# Designing a minibinder for a cyanobacterial protein-tyrosine-phosphatase

The target is a protein-tyrosine-phosphatase from an unclassified member of the Cyanobacteriota.

Target sequence: MIKVLFVCTGNICRSPSAEGVFRHLVQESGLGDHIECASAGTDDYHEGHYPDNRAIAAAENRGYDITSITAQALKPEHFDEYDYLLAMAHNHFNILMRRTTDDNRHKIFLFMEFASDEDQIPGVPDPFYDKSRGFELALDMIEQGCRGLLEHIKVEELDMAASNA

Starting binder sequence: GTLSAEDKELARQWLNIALAADGYGEEEEEEIEARAARMSDEEYVAMLREYAERILRPRLRKSFEKLLRRLEREIARQ

Every structure and outcome here comes from computation, with nothing measured in the laboratory.

## 1. Q13Y, A21T and E26H

What happens when the binder's first two helices take Q13Y, A21T and E26H?

Prediction: A large loss. In the starting binder, Gln13 rests against target His90 and Pro122, Ala21 against Phe93, and Glu26 against Arg98. The variant cannot be placed reliably on the target. Added bulk at 13 or 21, or the charge lost at 26, could be responsible.

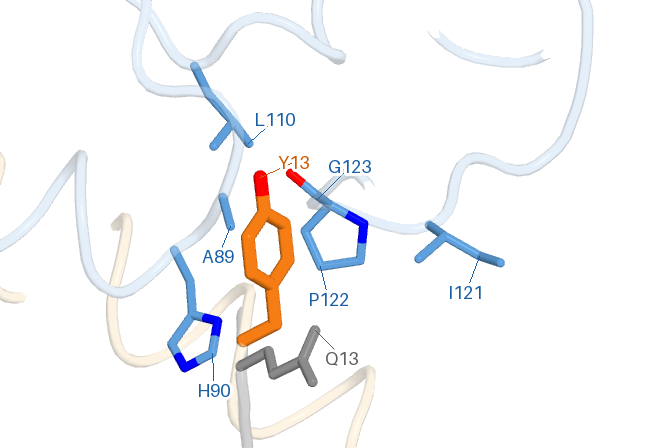
Q13Y overlaid on the earlier pose near target His90 and Pro122, with the old side chain gray, the new one orange and target residues blue. Each close-up shows one of several predicted models, with close polar atoms joined by dashes; only those that persist from model to model count as bonds in the text.

## 2. E29Y and R57Y

How do two tyrosines fare, E29Y in helix 2 and R57Y in a loop?

Prediction: The pair is strongly disfavored by the calculation. Binder Glu29 gives up a hydrogen bond to target Asn94 and a salt bridge with Arg98. Tyr57 meets target Phe93 and keeps arginine's hydrogen bond to the Ile108 backbone, but loses His106 and Phe109. The aromatic rings seem poor substitutes for these flexible, charged side chains.

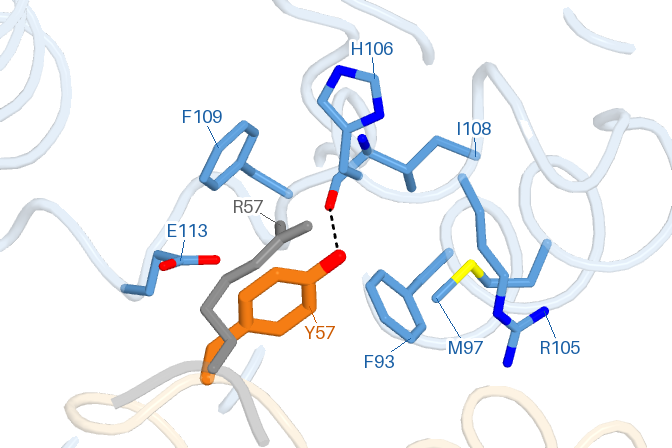
R57Y with target Phe93, His106, Ile108 and Phe109.

## 3. Q13S and I17M

What do Q13S and I17M do in helix 1?

Prediction: They are predicted to be highly damaging. Binder Ile17 nestles among target His90, Phe93, Leu110 and Pro122, with Gln13 alongside, and the variant has no dependable binding position. Flexible methionine may fit this largely hydrophobic patch poorly, or serine may be too short.

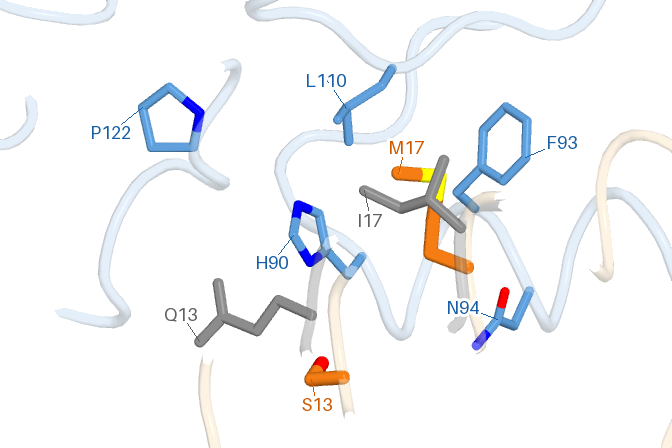
I17M and Q13S with target His90, Phe93, Leu110 and Pro122.

## 4. T2S and N16Q

What follows from T2S near the N terminus and N16Q in helix 1?

Prediction: The variant is predicted to be neutral. Binder position 2 makes no lasting contact either way. Asn16 lies against target His90, and the longer glutamine hydrogen-bonds to it, while binder Glu29 loses its bond to Asn94. These changes may offset each other.

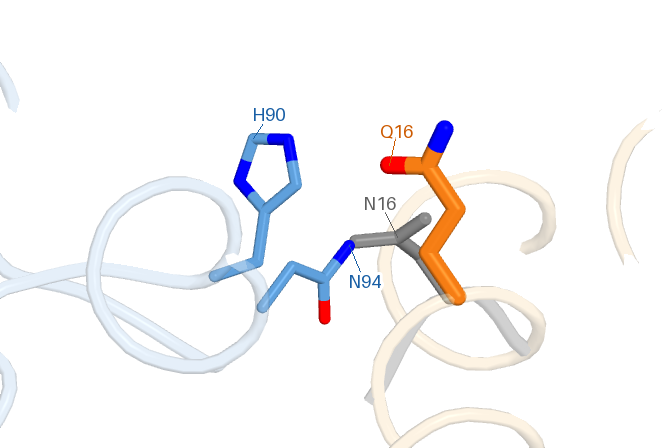
N16Q with target His90 and Asn94.

## 5. K66H

How does helix 4 respond to K66H?

Prediction: This variant is far inferior by the score. Binder Lys66 only grazes target Asp117 and Glu118, whereas histidine settles against Gln120 and the binder shifts. Helix 1 gains contacts around target His90, but Gln13 and Trp14 leave Pro122, and Ile17 leaves Leu110. Lysine's charge may help orient the binder beside the acidic loop.

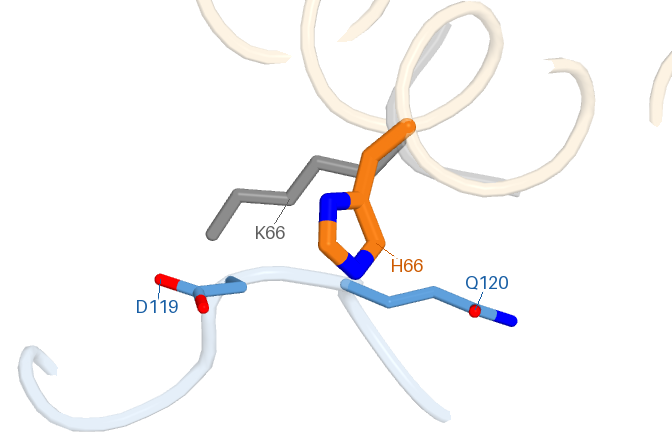
K66H with target Asp119 and Gln120, the old binder overlaid on the new pose.

## 6. L10K and R57S

What is the effect of L10K in helix 1 with R57S in the loop?

Prediction: The calculation gives a large loss. Binder Leu10 covers target Pro122, while Arg57 lies on Phe109 and hydrogen-bonds to the backbone of His106 and Ile108. No trustworthy complex emerges for the variant. Lysine brings charge to a nonpolar contact and serine lacks arginine's reach, so either could be at fault.

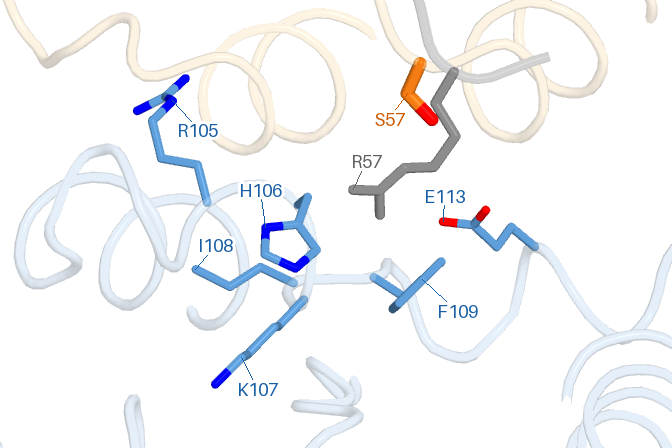
R57S overlaid on the earlier pose near target His106, Ile108 and Phe109.

## 7. G23R

What does G23R do in the loop after helix 1?

Prediction: It is predicted to be tolerated, with no clear gain. Like glycine, binder Arg23 only brushes target Arg105, so the long side chain appears to add little. Binder Glu29 again loses its hydrogen bond to Asn94. The starting binder remains the best design so far.

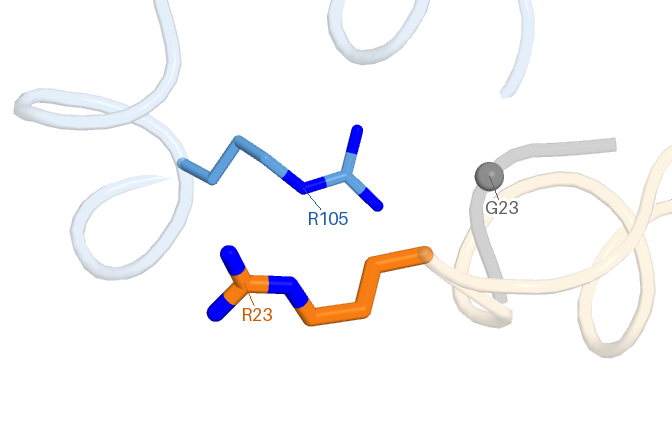
G23R with target Arg105.

## 8. R59L

How does R59L in helix 4 affect the design?

Prediction: It is predicted to be severely deleterious. Binder Arg59 lies along target Glu113 and Phe114 and hydrogen-bonds to His152. With leucine, the binder's placement becomes uncertain. A purely nonpolar side chain may be ill suited to this partly polar site.

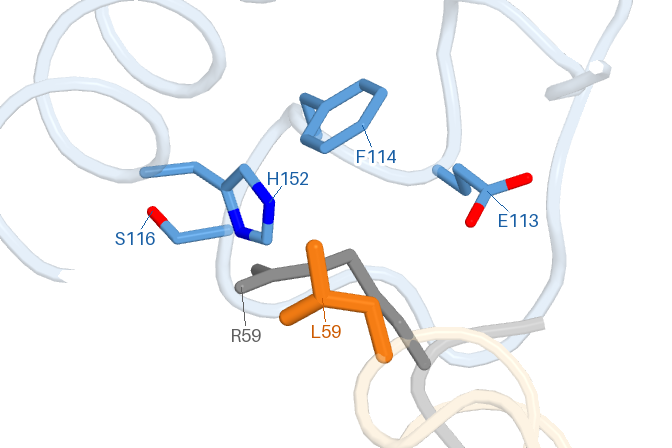
R59L with target Glu113, Phe114 and His152.

## 9. G23R and E33V

What happens when G23R is joined by E33V in helix 2?

Prediction: A predicted gain, making this the best design so far. Binder Arg23 sits near the like-charged target Arg105, and position 33 has no persistent target contact as either residue. Elsewhere, binder Asn16 gains a hydrogen bond to His90 and Arg59 one to the Ala115 backbone, while Ala21 loosens from Phe93 and Glu29 loses its bond to Asn94.

Since G23R alone is neutral, E33V seems to matter, by itself or in combination. Its contacts do not explain why.

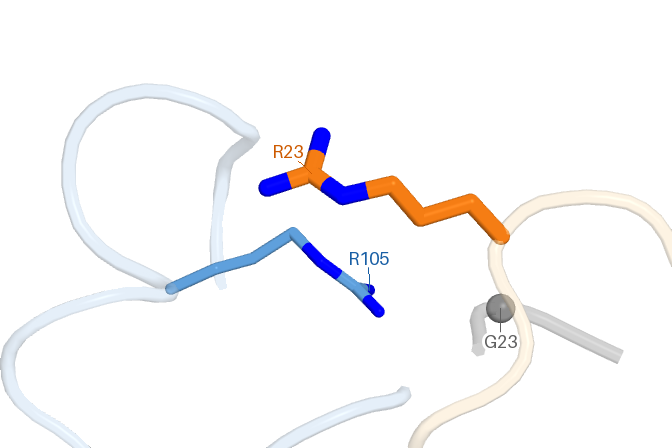
G23R with target Arg105.

## 10. W14N

With Arg23 and Val33 carried forward, what does W14N do in helix 1?

Prediction: The mutation is heavily disfavored by the calculation. Binder Trp14 spreads its ring over target Ile121 and Pro122, and with asparagine no convincing arrangement is found. A small polar amide probably cannot replace that broad hydrophobic surface.

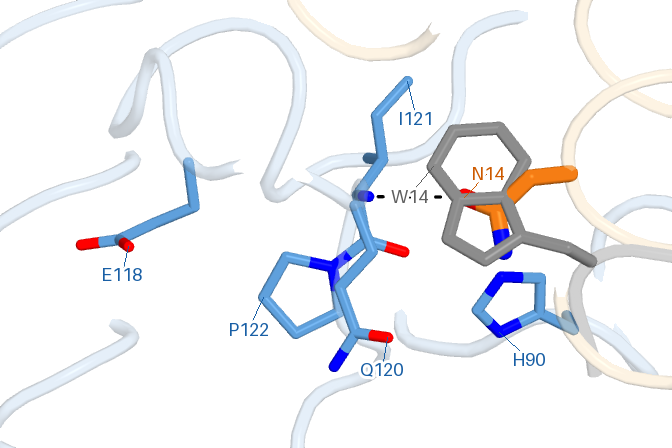
W14N with target Ile121 and Pro122.

## 11. A21F, R57Y and K66L

How do A21F, R57Y and K66L fare together?

Prediction: The result is a large predicted loss. In the best design so far, binder Ala21 skims target Phe93, Met97 and Arg105. Arg57 hydrogen-bonds to the backbone of Arg105 and Ile108 and pairs with Glu113, while Lys66 pairs with Glu118. The variant docks unreliably, perhaps because it loses these salt bridges or because phenylalanine crowds the site.

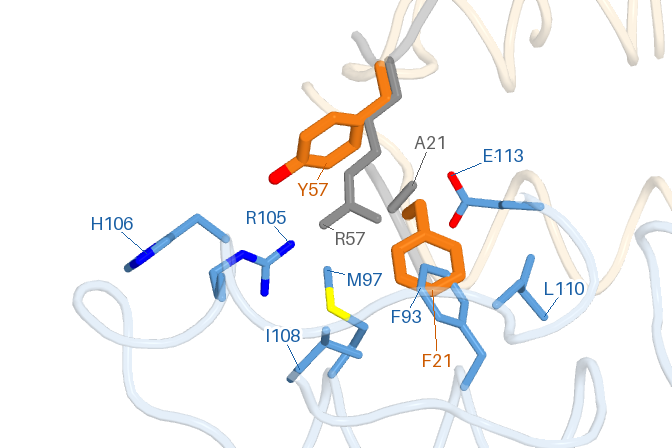
R57Y and A21F overlaid on the earlier pose near target Phe93, Arg105, Ile108 and Glu113.

## 12. L67F

What comes of L67F in helix 4?

Prediction: It is predicted to be beneficial and joins the best design so far. Binder Leu67 makes no sustained target contact, and phenylalanine only just reaches Gln120. However, binder Leu10 now meets target Ile121, and Trp14 trades Ile121 for Leu110 and a hydrogen bond to the Gln120 backbone. The hydrogen bonds gained in variant 9 disappear. The larger ring may act indirectly, by adjusting how helix 1 sits.

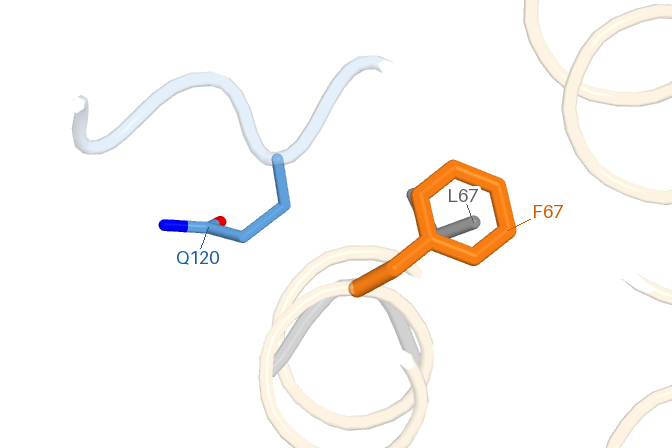
L67F with target Gln120, the old binder overlaid on the new pose.

## 13. R59E

What does the charge reversal R59E do in helix 4?

Prediction: The calculation shows essentially no change. Glutamate gives up arginine's contacts with target Phe114 and His152 and scarcely reaches Glu113, while binder Arg70 gains contact with Asp119. Set against R59L, this suggests that polarity matters more than positive charge, though the newer design may simply be more forgiving. Arg59 stays.

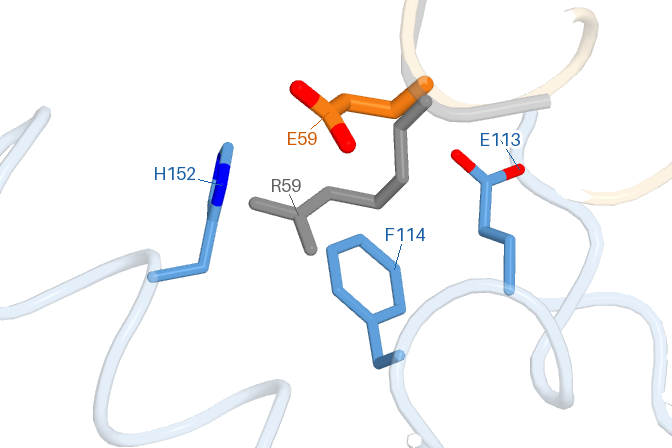
R59E with target Glu113, Phe114 and His152.

## 14. N16Q and G25T

What follows from N16Q in helix 1 with G25T in the adjoining loop?

Prediction: The pair is predicted to be neutral and is not kept. Binder Gln16 has only glancing contact with target His90 and Asn94, and Thr25 comes just within reach of Arg98. Binder Glu29 regains its salt bridge with Arg98 and Phe67 closes on Gln120, without a net benefit.

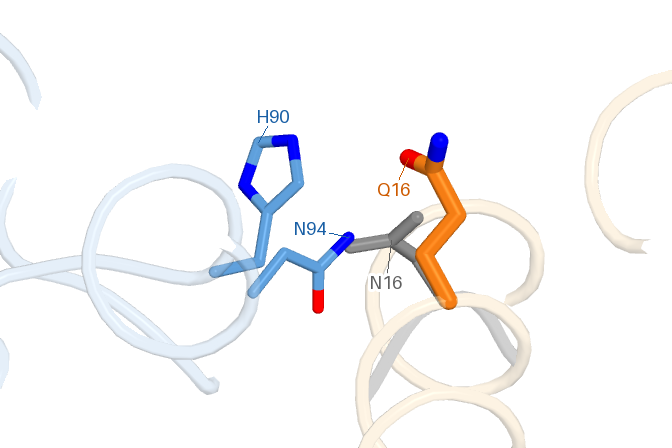
N16Q with target His90 and Asn94.

## 15. N16L, E29Q and L68I

How does the design respond to N16L in helix 1, E29Q in helix 2 and L68I in helix 4?

Prediction: The variant is superior by the score, and all three mutations are kept. Binder Leu16 retains the contact with target His90, and its backbone hydrogen-bonds to Asn94. Gln29 also bonds to Asn94, where Glu29 had lost its hold. Position 68 stays clear of the target, while binder Arg70 gains a hydrogen bond to the Asp119 backbone. Leucine may suit the histidine ring and stabilize the helix, but no mutation can be credited alone.

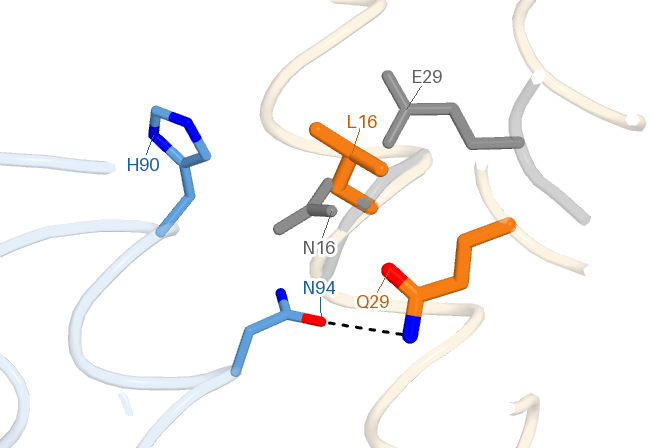
N16L and E29Q with target His90 and Asn94.

## What this target wants from a binder

Variant 15 is the best overall, carrying N16L, G23R, E29Q, E33V, L67F and L68I. It shows a large predicted gain over the start, and its interface is modelled with confidence.

Final binder sequence: GTLSAEDKELARQWLLIALAADRYGEEEQEEIVARAARMSDEEYVAMLREYAERILRPRLRKSFEKFIRRLEREIARQ

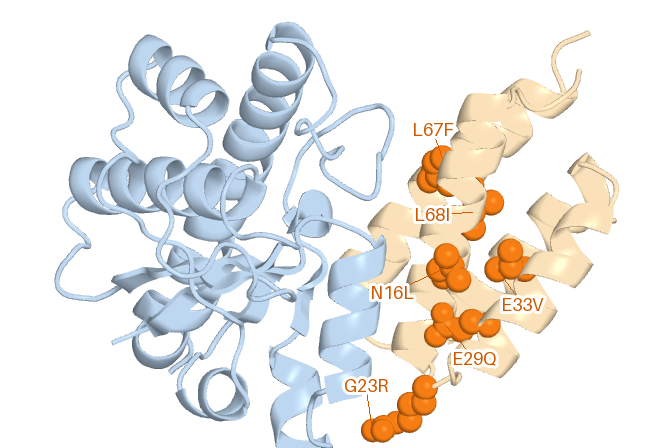
The final complex, with the target pale blue, the binder pale orange and side chains that differ from the start as orange spheres.

The predictions favor a largely hydrophobic face on helix 1. Binder Leu10, Trp14, Leu16 and Ile17, together with polar Gln13, cover target His90, Phe93, Leu110, Ile121 and Pro122. Small Ala20 and Ala21 sit against Phe93 and offer their backbones to Arg105. Further along the binder, Leu60 adds contact with target Leu110 and Glu113.

Around this core, the calculations favor long polar side chains. Binder Gln29 bonds to target Asn94, Arg23 pairs with Asp102, and Arg57 reaches the His106 backbone and Phe109. Position 59, beside target Glu113 and Phe114, accepts arginine or glutamate. Binder Lys66, aromatic Phe67 and Arg70 meet the target loop at Asp119 and Gln120.

The clearest mutations to avoid are W14N, R59L and K66H, each predicted to be very damaging alone. Replacing binder Leu10, Gln13, Ile17, Ala21, Glu26 or Arg57 also looks risky, although those positions change only in combinations. Positions with little direct contact, such as 33 and 67, are worth exploring, since they appear able to improve the predicted fit indirectly.